Target, a pentapeptide repeat protein from Gemella (possibly one domain of it): MRRANLQYANIKGAKLYAAVLEGANLKNIIFDNKTEYYKLYCPEQGAFIAYKKGLNNRIIKLLIPSDSKRVSSTRNCCRCDKAKVLEIKNFEGTIFYDEAWSTVAEDFCYKLGEWIYAGNFNEDRWYDSTGGIHFWMTEEEAKNIKNKRCRR

Starting design, a 67-residue minibinder: SLELYIATENAADRLYIKMRRLVRQGQRLTEADVRAIADEYARRHGLSDESREAIFRSILRRRRQLQ

Predicted starting complex, target first:
Amino acid sequence: MRRANLQYANIKGAKLYAAVLEGANLKNIIFDNKTEYYKLYCPEQGAFIAYKKGLNNRIIKLLIPSDSKRVSSTRNCCRCDKAKVLEIKNFEGTIFYDEAWSTVAEDFCYKLGEWIYAGNFNEDRWYDSTGGIHFWMTEEEAKNIKNKRCRR
Amino acid sequence: SLELYIATENAADRLYIKMRRLVRQGQRLTEADVRAIADEYARRHGLSDESREAIFRSILRRRRQLQ
Repeated sequence: MRRANLQYANIKGAKLYAAVLEGANLKNIIFDNKTEYYKLYCPEQGAFIAYKKGLNNRIIKLLIPSDSKRVSSTRNCCRCDKAKVLEIKNFEGTIFYDEAWSTVAEDFCYKLGEWIYAGNFNEDRWYDSTGGIHFWMTEEEAKNIKNKRCRR
Repeated sequence: SLELYIATENAADRLYIKMRRLVRQGQRLTEADVRAIADEYARRHGLSDESREAIFRSILRRRRQLQ
């Protein structure tokens, strides 16, 4: 469905998980509360807690502040333009760290207590694997993610 | 001690990132190269011989993921 013209399309009750909507024309698309993965996977407003996995299975707890831009496409991975590192721990929650490295091609280090900003944040929600701080809504989702699909 | 364990695990992660950068730049890391990397880090940070060896073993094992 990349670059598809879906103007006026009826997607009520559609299950869009993993659908490719990059570049699609969605103007006046018809959807309902049963359309899955069309609404944001994360809260549309307000501050919330989120998670991601760093190198060597370090779990990073993030504060996504209320003024942070946030988007999601058709999967559980979300992106934002700023976050604060609240906690870094092992999977078991028995050891706490002050740092964790990103698992992708970038040489980025999350530091406990620091704010992170994504100057390259892409507001087009339908592009996956693009600029932004990637996160998951639950600790368990973050733990189960294979690193090759995740960015910063 | 827990503090020593955490410092060793942090060192191993930092050196893994350095090794990954070197391999991406076209270097082939031998066991002697890995030893030199661990030794230089331990010397620079004043780490004990026990810490140095733990770091070396950790990054040597992880080298397989890079090459």

The site combines strand residues of the target (Leu55, Arg58, Glu99, Trp101, Lys111) with loop residues, among them Asn56, Ile95 to Asp98, and Ala105 to Asp107. The binder lays its first helix across this surface. Its Tyr5 and Ile6 meet the target's Ile95 at one end, its Asn10 and Asp13 engage the target's Arg58 in the middle, and its Arg20 and Arg21 reach the target's Asp107 at the other end. All structures and binding changes here are computed from predicted interfaces, not measured. Each step modifies the best design so far, called the template.

Step 1 changes aspartate 13 to serine and isoleucine 17 to phenylalanine. The binder's Asp13 rests on the target's Leu55 and forms a salt bridge with Arg58, while Ile17 lies against the target's Leu55, Trp101 and Asp107. Predicted binding moves sharply downward, and the template stays. No reliable pose emerges. Losing a charge pair and crowding a hydrophobic contact are both plausible causes.

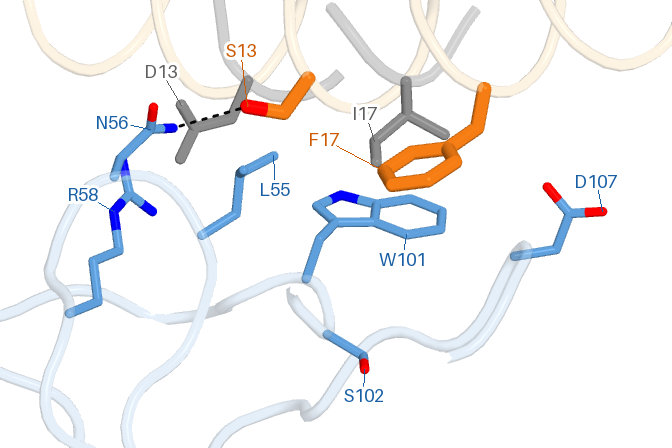
Aspartate 13 to serine and isoleucine 17 to phenylalanine near the target's Leu55, Arg58 and Trp101, with old side chains gray, new ones orange and target residues blue. These views use one predicted model apiece and draw its polar contacts as dashes; the text goes by what most predictions agree on, which may be fewer bonds.

Step 2 changes arginine 62 to glutamate in the binder's third helix, where the arginine only grazes the target's Leu55 and Asn56. The variant is predicted to bind less strongly and is set aside. Glu62 makes no lasting contact. So faint an interaction hardly explains the loss, though the charge reversal may be unfavorable near this acidic site.

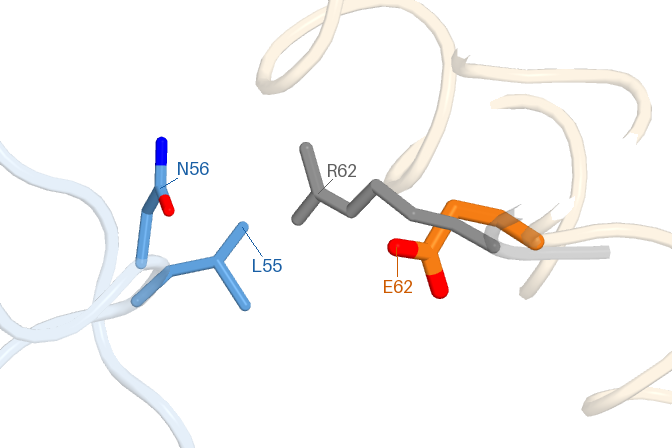
Arginine 62 to glutamate, with the target's Leu55 and Asn56.

Step 3 changes isoleucine 6 to leucine and isoleucine 17 to alanine. Ile6 sits against the target's Ile95 and Tyr97, and Ile17 against its Leu55, Trp101 and Asp107. Following these substitutions, the modelled complex is much less stable, and neither is kept. The binder has no dependable placement. Alanine would leave hydrophobic surface uncovered, but the reshaped side chain at position 6 could also contribute.

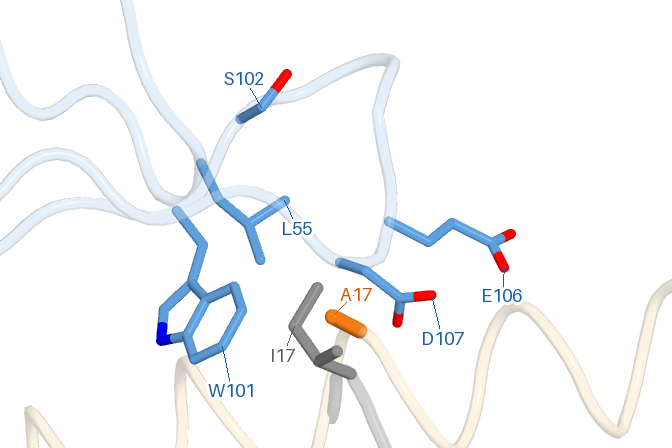
Isoleucine 17 to alanine, with the target's Leu55, Trp101 and Asp107.

Step 4 changes aspartate 13 to serine alone, at the contact with the target's Leu55 and Arg58. The direction of predicted binding is downward, so the template is unchanged. The binder shifts, and Ser13 now touches the target's Leu86 and hydrogen bonds to its backbone. The binder's Tyr5 leaves the target's Ile95, Glu9 loses its backbone hydrogen bond with Arg58, and Asn10 loses its bond to Asp98. The aspartate apparently holds the helix in register. The larger loss in step 1 suggests that Phe17 adds a penalty of its own.

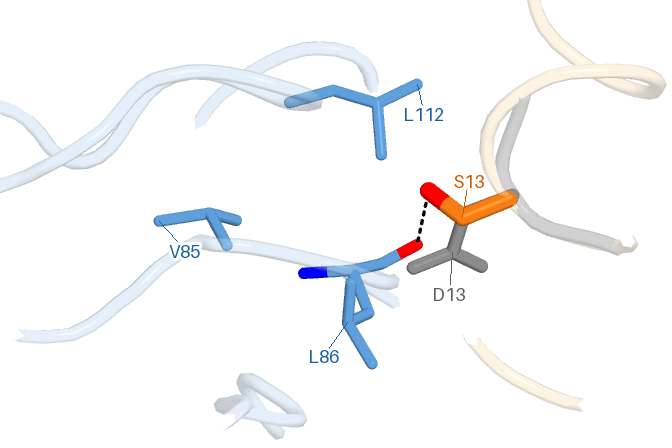
Aspartate 13 to serine, with the old binder overlaid on the new pose and the target's Val85, Leu86 and Leu112 drawn.

Step 5 changes arginine 20 to threonine. The arginine hydrogen bonds to the backbone of the target's Val104 and pairs with its Asp107. This variant is expected to bind far less strongly and is dropped. Its position on the target is uncertain. Threonine is short and neutral, so it likely reaches neither partner, and its branching also suits a helix poorly.

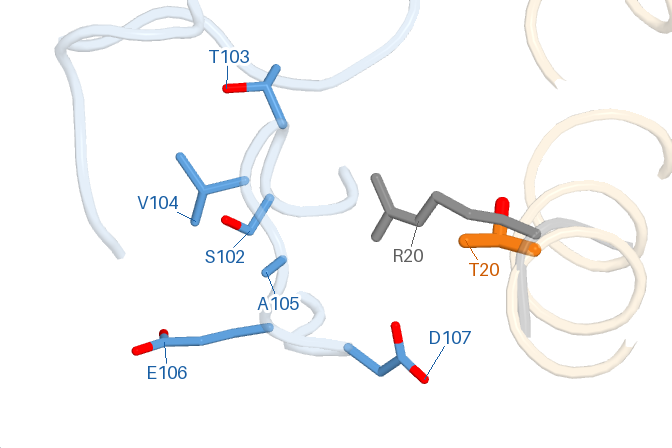
Arginine 20 to threonine, with the target's loop from Ser102 to Asp107.

Step 6 changes aspartate 13 to tryptophan, again beside the target's Leu55 and Arg58. With this substitution, the computed complex is far less stable, and the template stands. No clear binding mode is found. Serine already suggests that the charge matters here, and a large indole ring may add crowding to that loss.

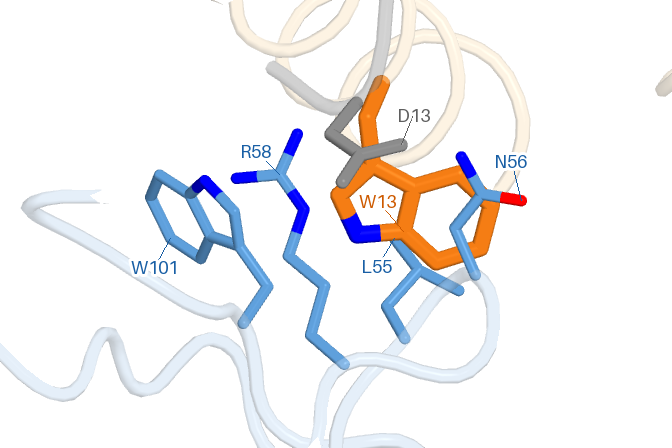
Aspartate 13 to tryptophan, with the target's Leu55, Asn56, Arg58 and Trp101.

Step 7 changes asparagine 10 to aspartate and glycine 46 to asparagine. Asn10 hydrogen bonds to the target's Arg58 and Asp98 and touches Glu99, whereas Gly46 lies in a binder loop with no regular target contact. Predicted binding falls steeply, and the pair is discarded. The pose is unresolved. Position 10 is the likelier cause, being in the interface, although this step cannot separate the two.

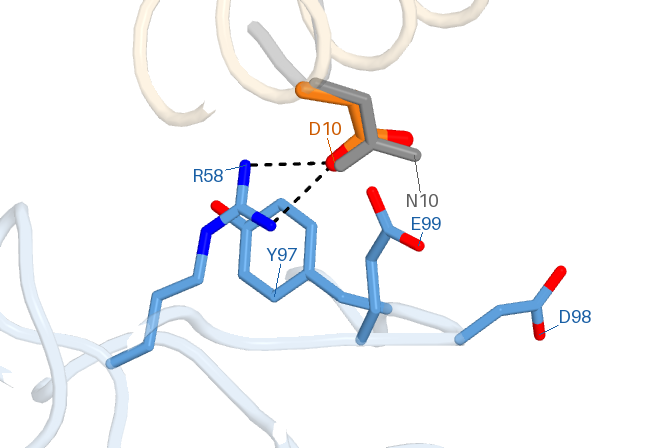
Asparagine 10 to aspartate, with the target's Arg58, Asp98 and Glu99.

Step 8 changes asparagine 10 to lysine, replacing the amide that links the target's Arg58 and Asp98. The lysine variant is predicted to bind much more weakly and is not kept. It has no trustworthy pose. Lysine might suit the target's Asp98 and Glu99, but it cannot accept a hydrogen bond from Arg58 and would bring a like charge near it.

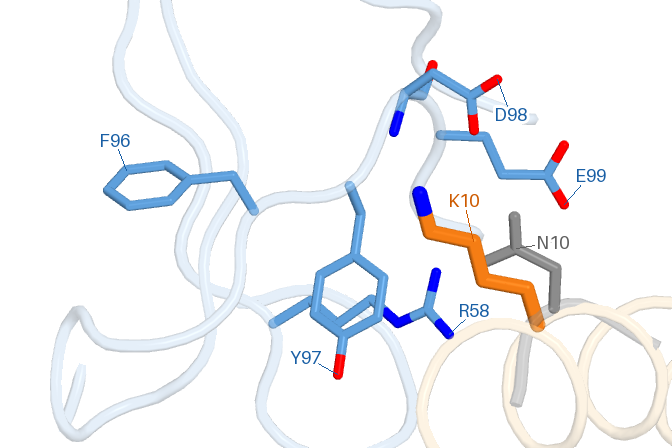
Asparagine 10 to lysine, with the target's Arg58, Asp98 and Glu99.

Step 9 changes asparagine 10 to aspartate alone, among the target's Arg58, Asp98 and Glu99. Following the substitution, the predicted complex is much less stable, and Asn10 stays. Again the placement is uncertain, so this change is enough to account for step 7. Aspartate keeps the shape but loses the side-chain hydrogen bond donor and faces two acids. Neither charge seems to suit a spot with partners of both signs.

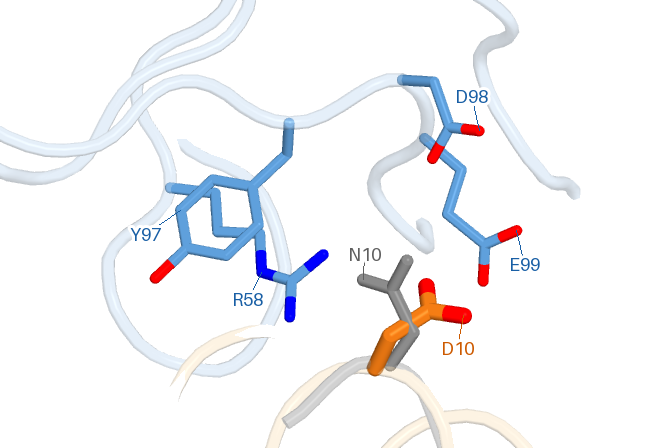
Asparagine 10 to aspartate alone, with the target's Arg58, Tyr97, Asp98 and Glu99.

Step 10 changes asparagine 10 to glutamine and isoleucine 17 to leucine. The first bonds to the target's Arg58 and Asp98, and the second covers its Leu55 and Trp101. Computed binding heads sharply downward, and both are rejected. No convincing pose results. Each substitution preserves chemistry while altering length or branching, which suggests that at least one of these positions needs an exact fit.

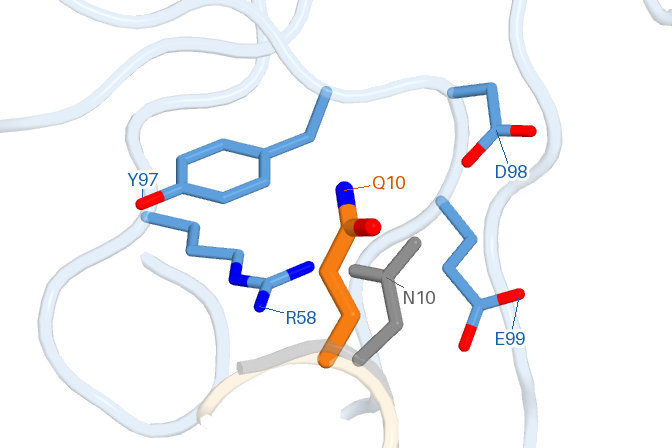
Asparagine 10 to glutamine, with the target's Arg58, Asp98 and Glu99.

Step 11 changes aspartate 13 to glutamate and arginine 21 to glutamine. These residues form salt bridges with the target's Arg58 and Asp107, respectively. The variant is expected to bind far less strongly, leaving the template as it is. The model cannot place it reliably. Glutamate keeps the charge but may overreach, and glutamine gives up a charge pair, so either could be responsible.

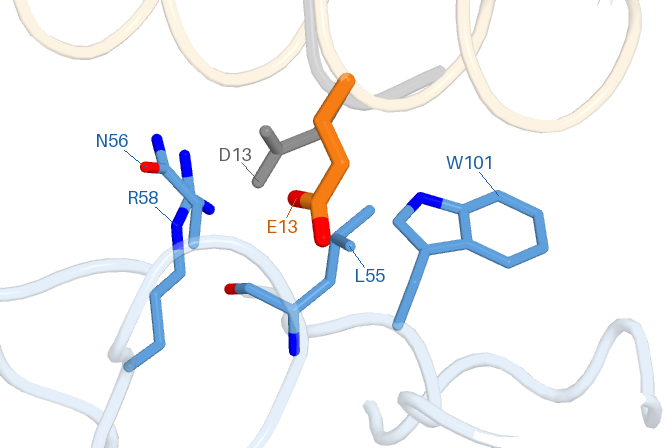
Aspartate 13 to glutamate, with the target's Leu55, Asn56 and Arg58.

Step 12 changes arginine 24 to methionine, near the end of the first helix, where the arginine leans on the target's Ala105. After the change, the modelled complex is about equally stable, and the template keeps its arginine. Met24 has no persistent target contact, so this peripheral touch appears to contribute little.

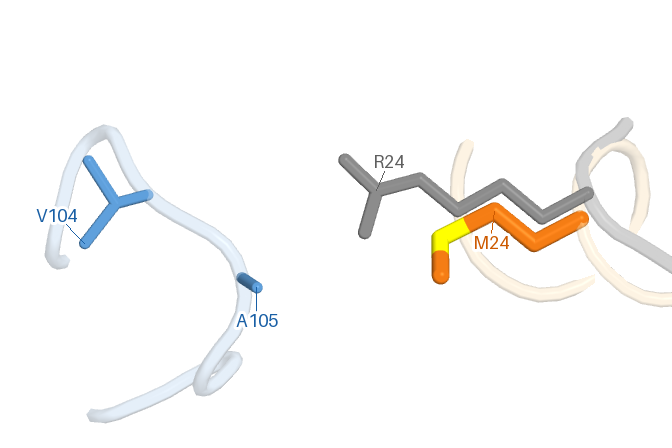
Arginine 24 to methionine, with the target's Val104 and Ala105.

Step 13 changes aspartate 13 to tyrosine and isoleucine 17 to phenylalanine. Both original residues touch the target's Leu55, with Asp13 also pairing with Arg58 and Ile17 meeting Trp101. Predicted binding drops a long way, and neither is carried forward. The binder's placement is unclear. Two rings one helical turn apart may be too bulky, and the salt bridge is forfeited as well.

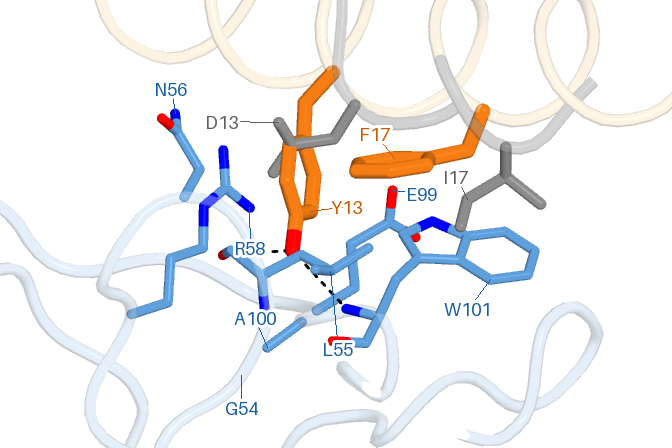
Aspartate 13 to tyrosine and isoleucine 17 to phenylalanine, with the target's Leu55, Arg58 and Trp101.

Step 14 changes aspartate 13 to arginine and isoleucine 17 to methionine, at the same contacts with the target's Leu55, Arg58 and Trp101. This variant is predicted to bind much less strongly and is set aside. It yields no credible pose. Arg13 would turn attraction to the target's Arg58 into repulsion, while the effect of methionine cannot be read separately.

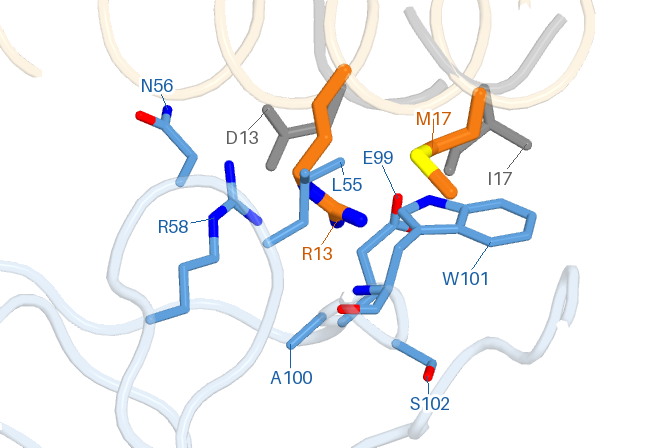
Aspartate 13 to arginine and isoleucine 17 to methionine, with the target's Leu55, Arg58 and Trp101.

Step 15 changes isoleucine 6 to lysine, at the contact with the target's Ile95 and Tyr97. Following this substitution, the predicted complex is more stable, and the variant becomes the template. Lys6 still lies against both residues and adds a hydrogen bond to the backbone of the target's Phe96. Its hydrocarbon stem likely does the packing that isoleucine did, while its amino group reaches an exposed carbonyl.

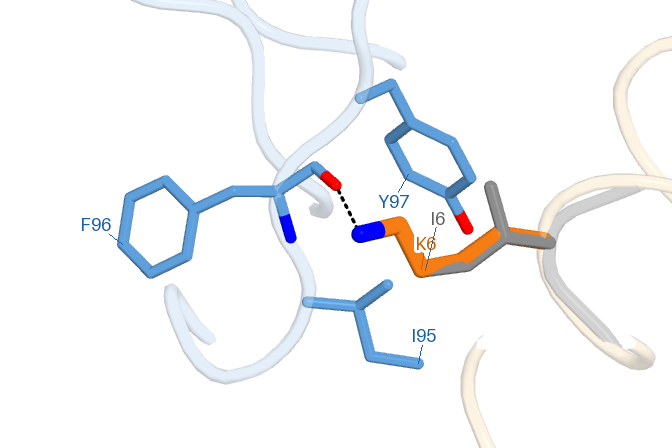
Isoleucine 6 to lysine, with the target's Ile95, Phe96 and Tyr97.

Step 16 changes arginine 44 to lysine in the binder's second helix, where the arginine has no consistent target contact. Predicted binding shows essentially no movement, and the template retains Arg44. The lysine also stays clear of the target, and preserving the charge at such a position plausibly changes little.

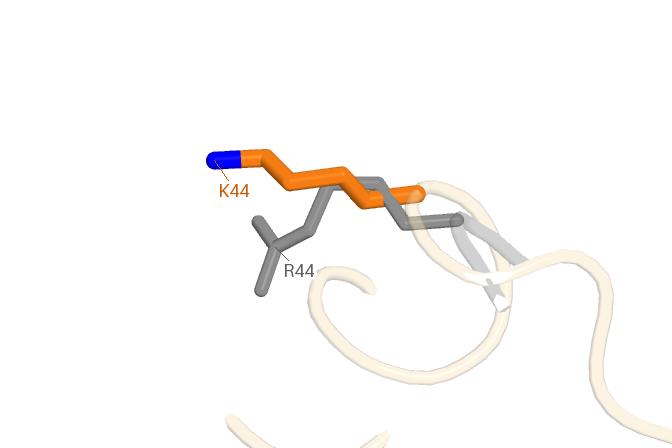
Arginine 44 to lysine, with no target residue close enough to draw.

Step 17 changes methionine 19 to glycine in the first helix and glutamine 27 to glutamate in the following loop. Neither original residue holds a contact with the target. The variant is predicted to bind far more strongly and becomes the template, with Lys6 retained. The new residues make no steady contact either, but the interface changes elsewhere. The binder's Tyr41 now rests on the target's Glu99 and hydrogen bonds to it, and its Arg44 forms a salt bridge with the target's Asp98. Meanwhile the binder's Glu9 loses its backbone hydrogen bond with Arg58, and Arg14 its salt bridge with Glu99. Removing the methionine side chain may let the helices settle differently and bring the second one to the target, but neither substitution is tested alone.

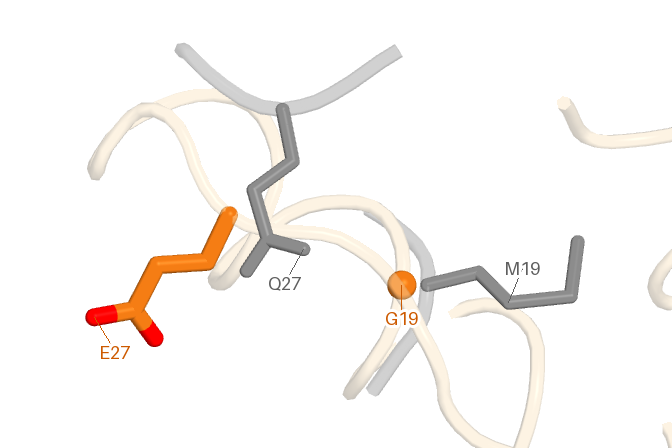
Methionine 19 to glycine and glutamine 27 to glutamate, with no target residue close enough to draw.

Step 18 changes lysine 6 to isoleucine and aspartate 13 to tryptophan. Lys6 touches the target's Ile95 and Tyr97 and bonds to the Phe96 backbone. Asp13 now lies against the target's Leu55 and Asn56, hydrogen bonds to Asn56 and pairs with Arg58. With these substitutions, the modelled complex is far less stable, and the template stays. No reliable pose remains. Trp13 is the likelier main cause, given step 6, though giving up the lysine's hydrogen bond probably adds to it.

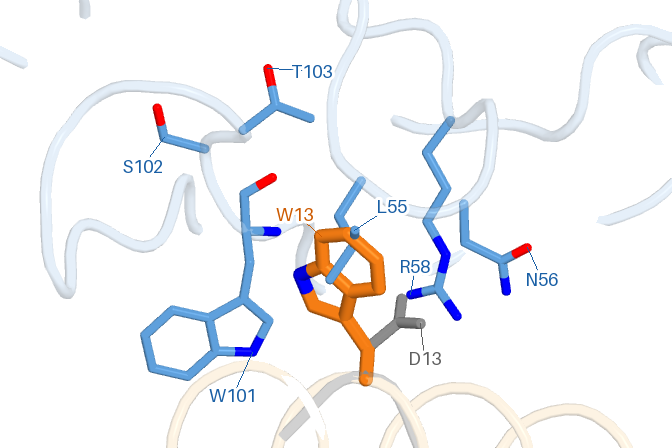
Aspartate 13 to tryptophan, with the target's Leu55, Asn56, Arg58 and Trp101.

The best design is the template from step 17, carrying Lys6, Gly19 and Glu27: SLELYKATENAADRLYIKGRRLVRQGERLTEADVRAIADEYARRHGLSDESREAIFRSILRRRRQLQ

Its interface is modelled with confidence, and it is predicted to bind far more strongly than the starting design.

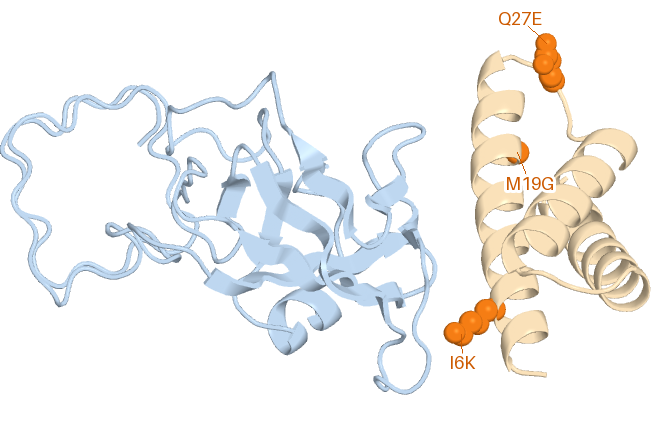
The whole final complex, with the target pale blue, the binder pale orange and the side chains that differ from the start as orange spheres.

The predictions favor a helix with two short polar residues meeting the target's Arg58. Binder position 13 prefers aspartate, which supplies a salt bridge and a hydrogen bond to the target's Asn56. Position 10 prefers asparagine, a neutral donor and acceptor that spans the target's Arg58 and Asp98. Beside them, Ile17 covers the target's Leu55 and Trp101, helped by the binder's Tyr16 and Arg14. Every variant altering Ile17 is predicted to fare much worse, though always alongside a second substitution.

At one end, the predictions favor lysine at position 6, packing beside Tyr5 and bonding to the target's backbone. At the other, arginines face the acidic loop, with the binder's Arg21 pairing with the target's Asp107 and the apparently less important Arg24 with Glu106. Arginine 20 is strongly preferred over threonine in the starting design, although it is not among the final contacts. The best design also brings Tyr41 and Arg44 of its second helix to the target's Asp98 and Glu99, despite the like charge of the target's Lys111 near Arg44, after substitutions outside the interface.

The computed results argue against either charge at position 10, losing the acid or adding bulk at 13, reshaping 17, shortening 20, and placing glutamate at 62.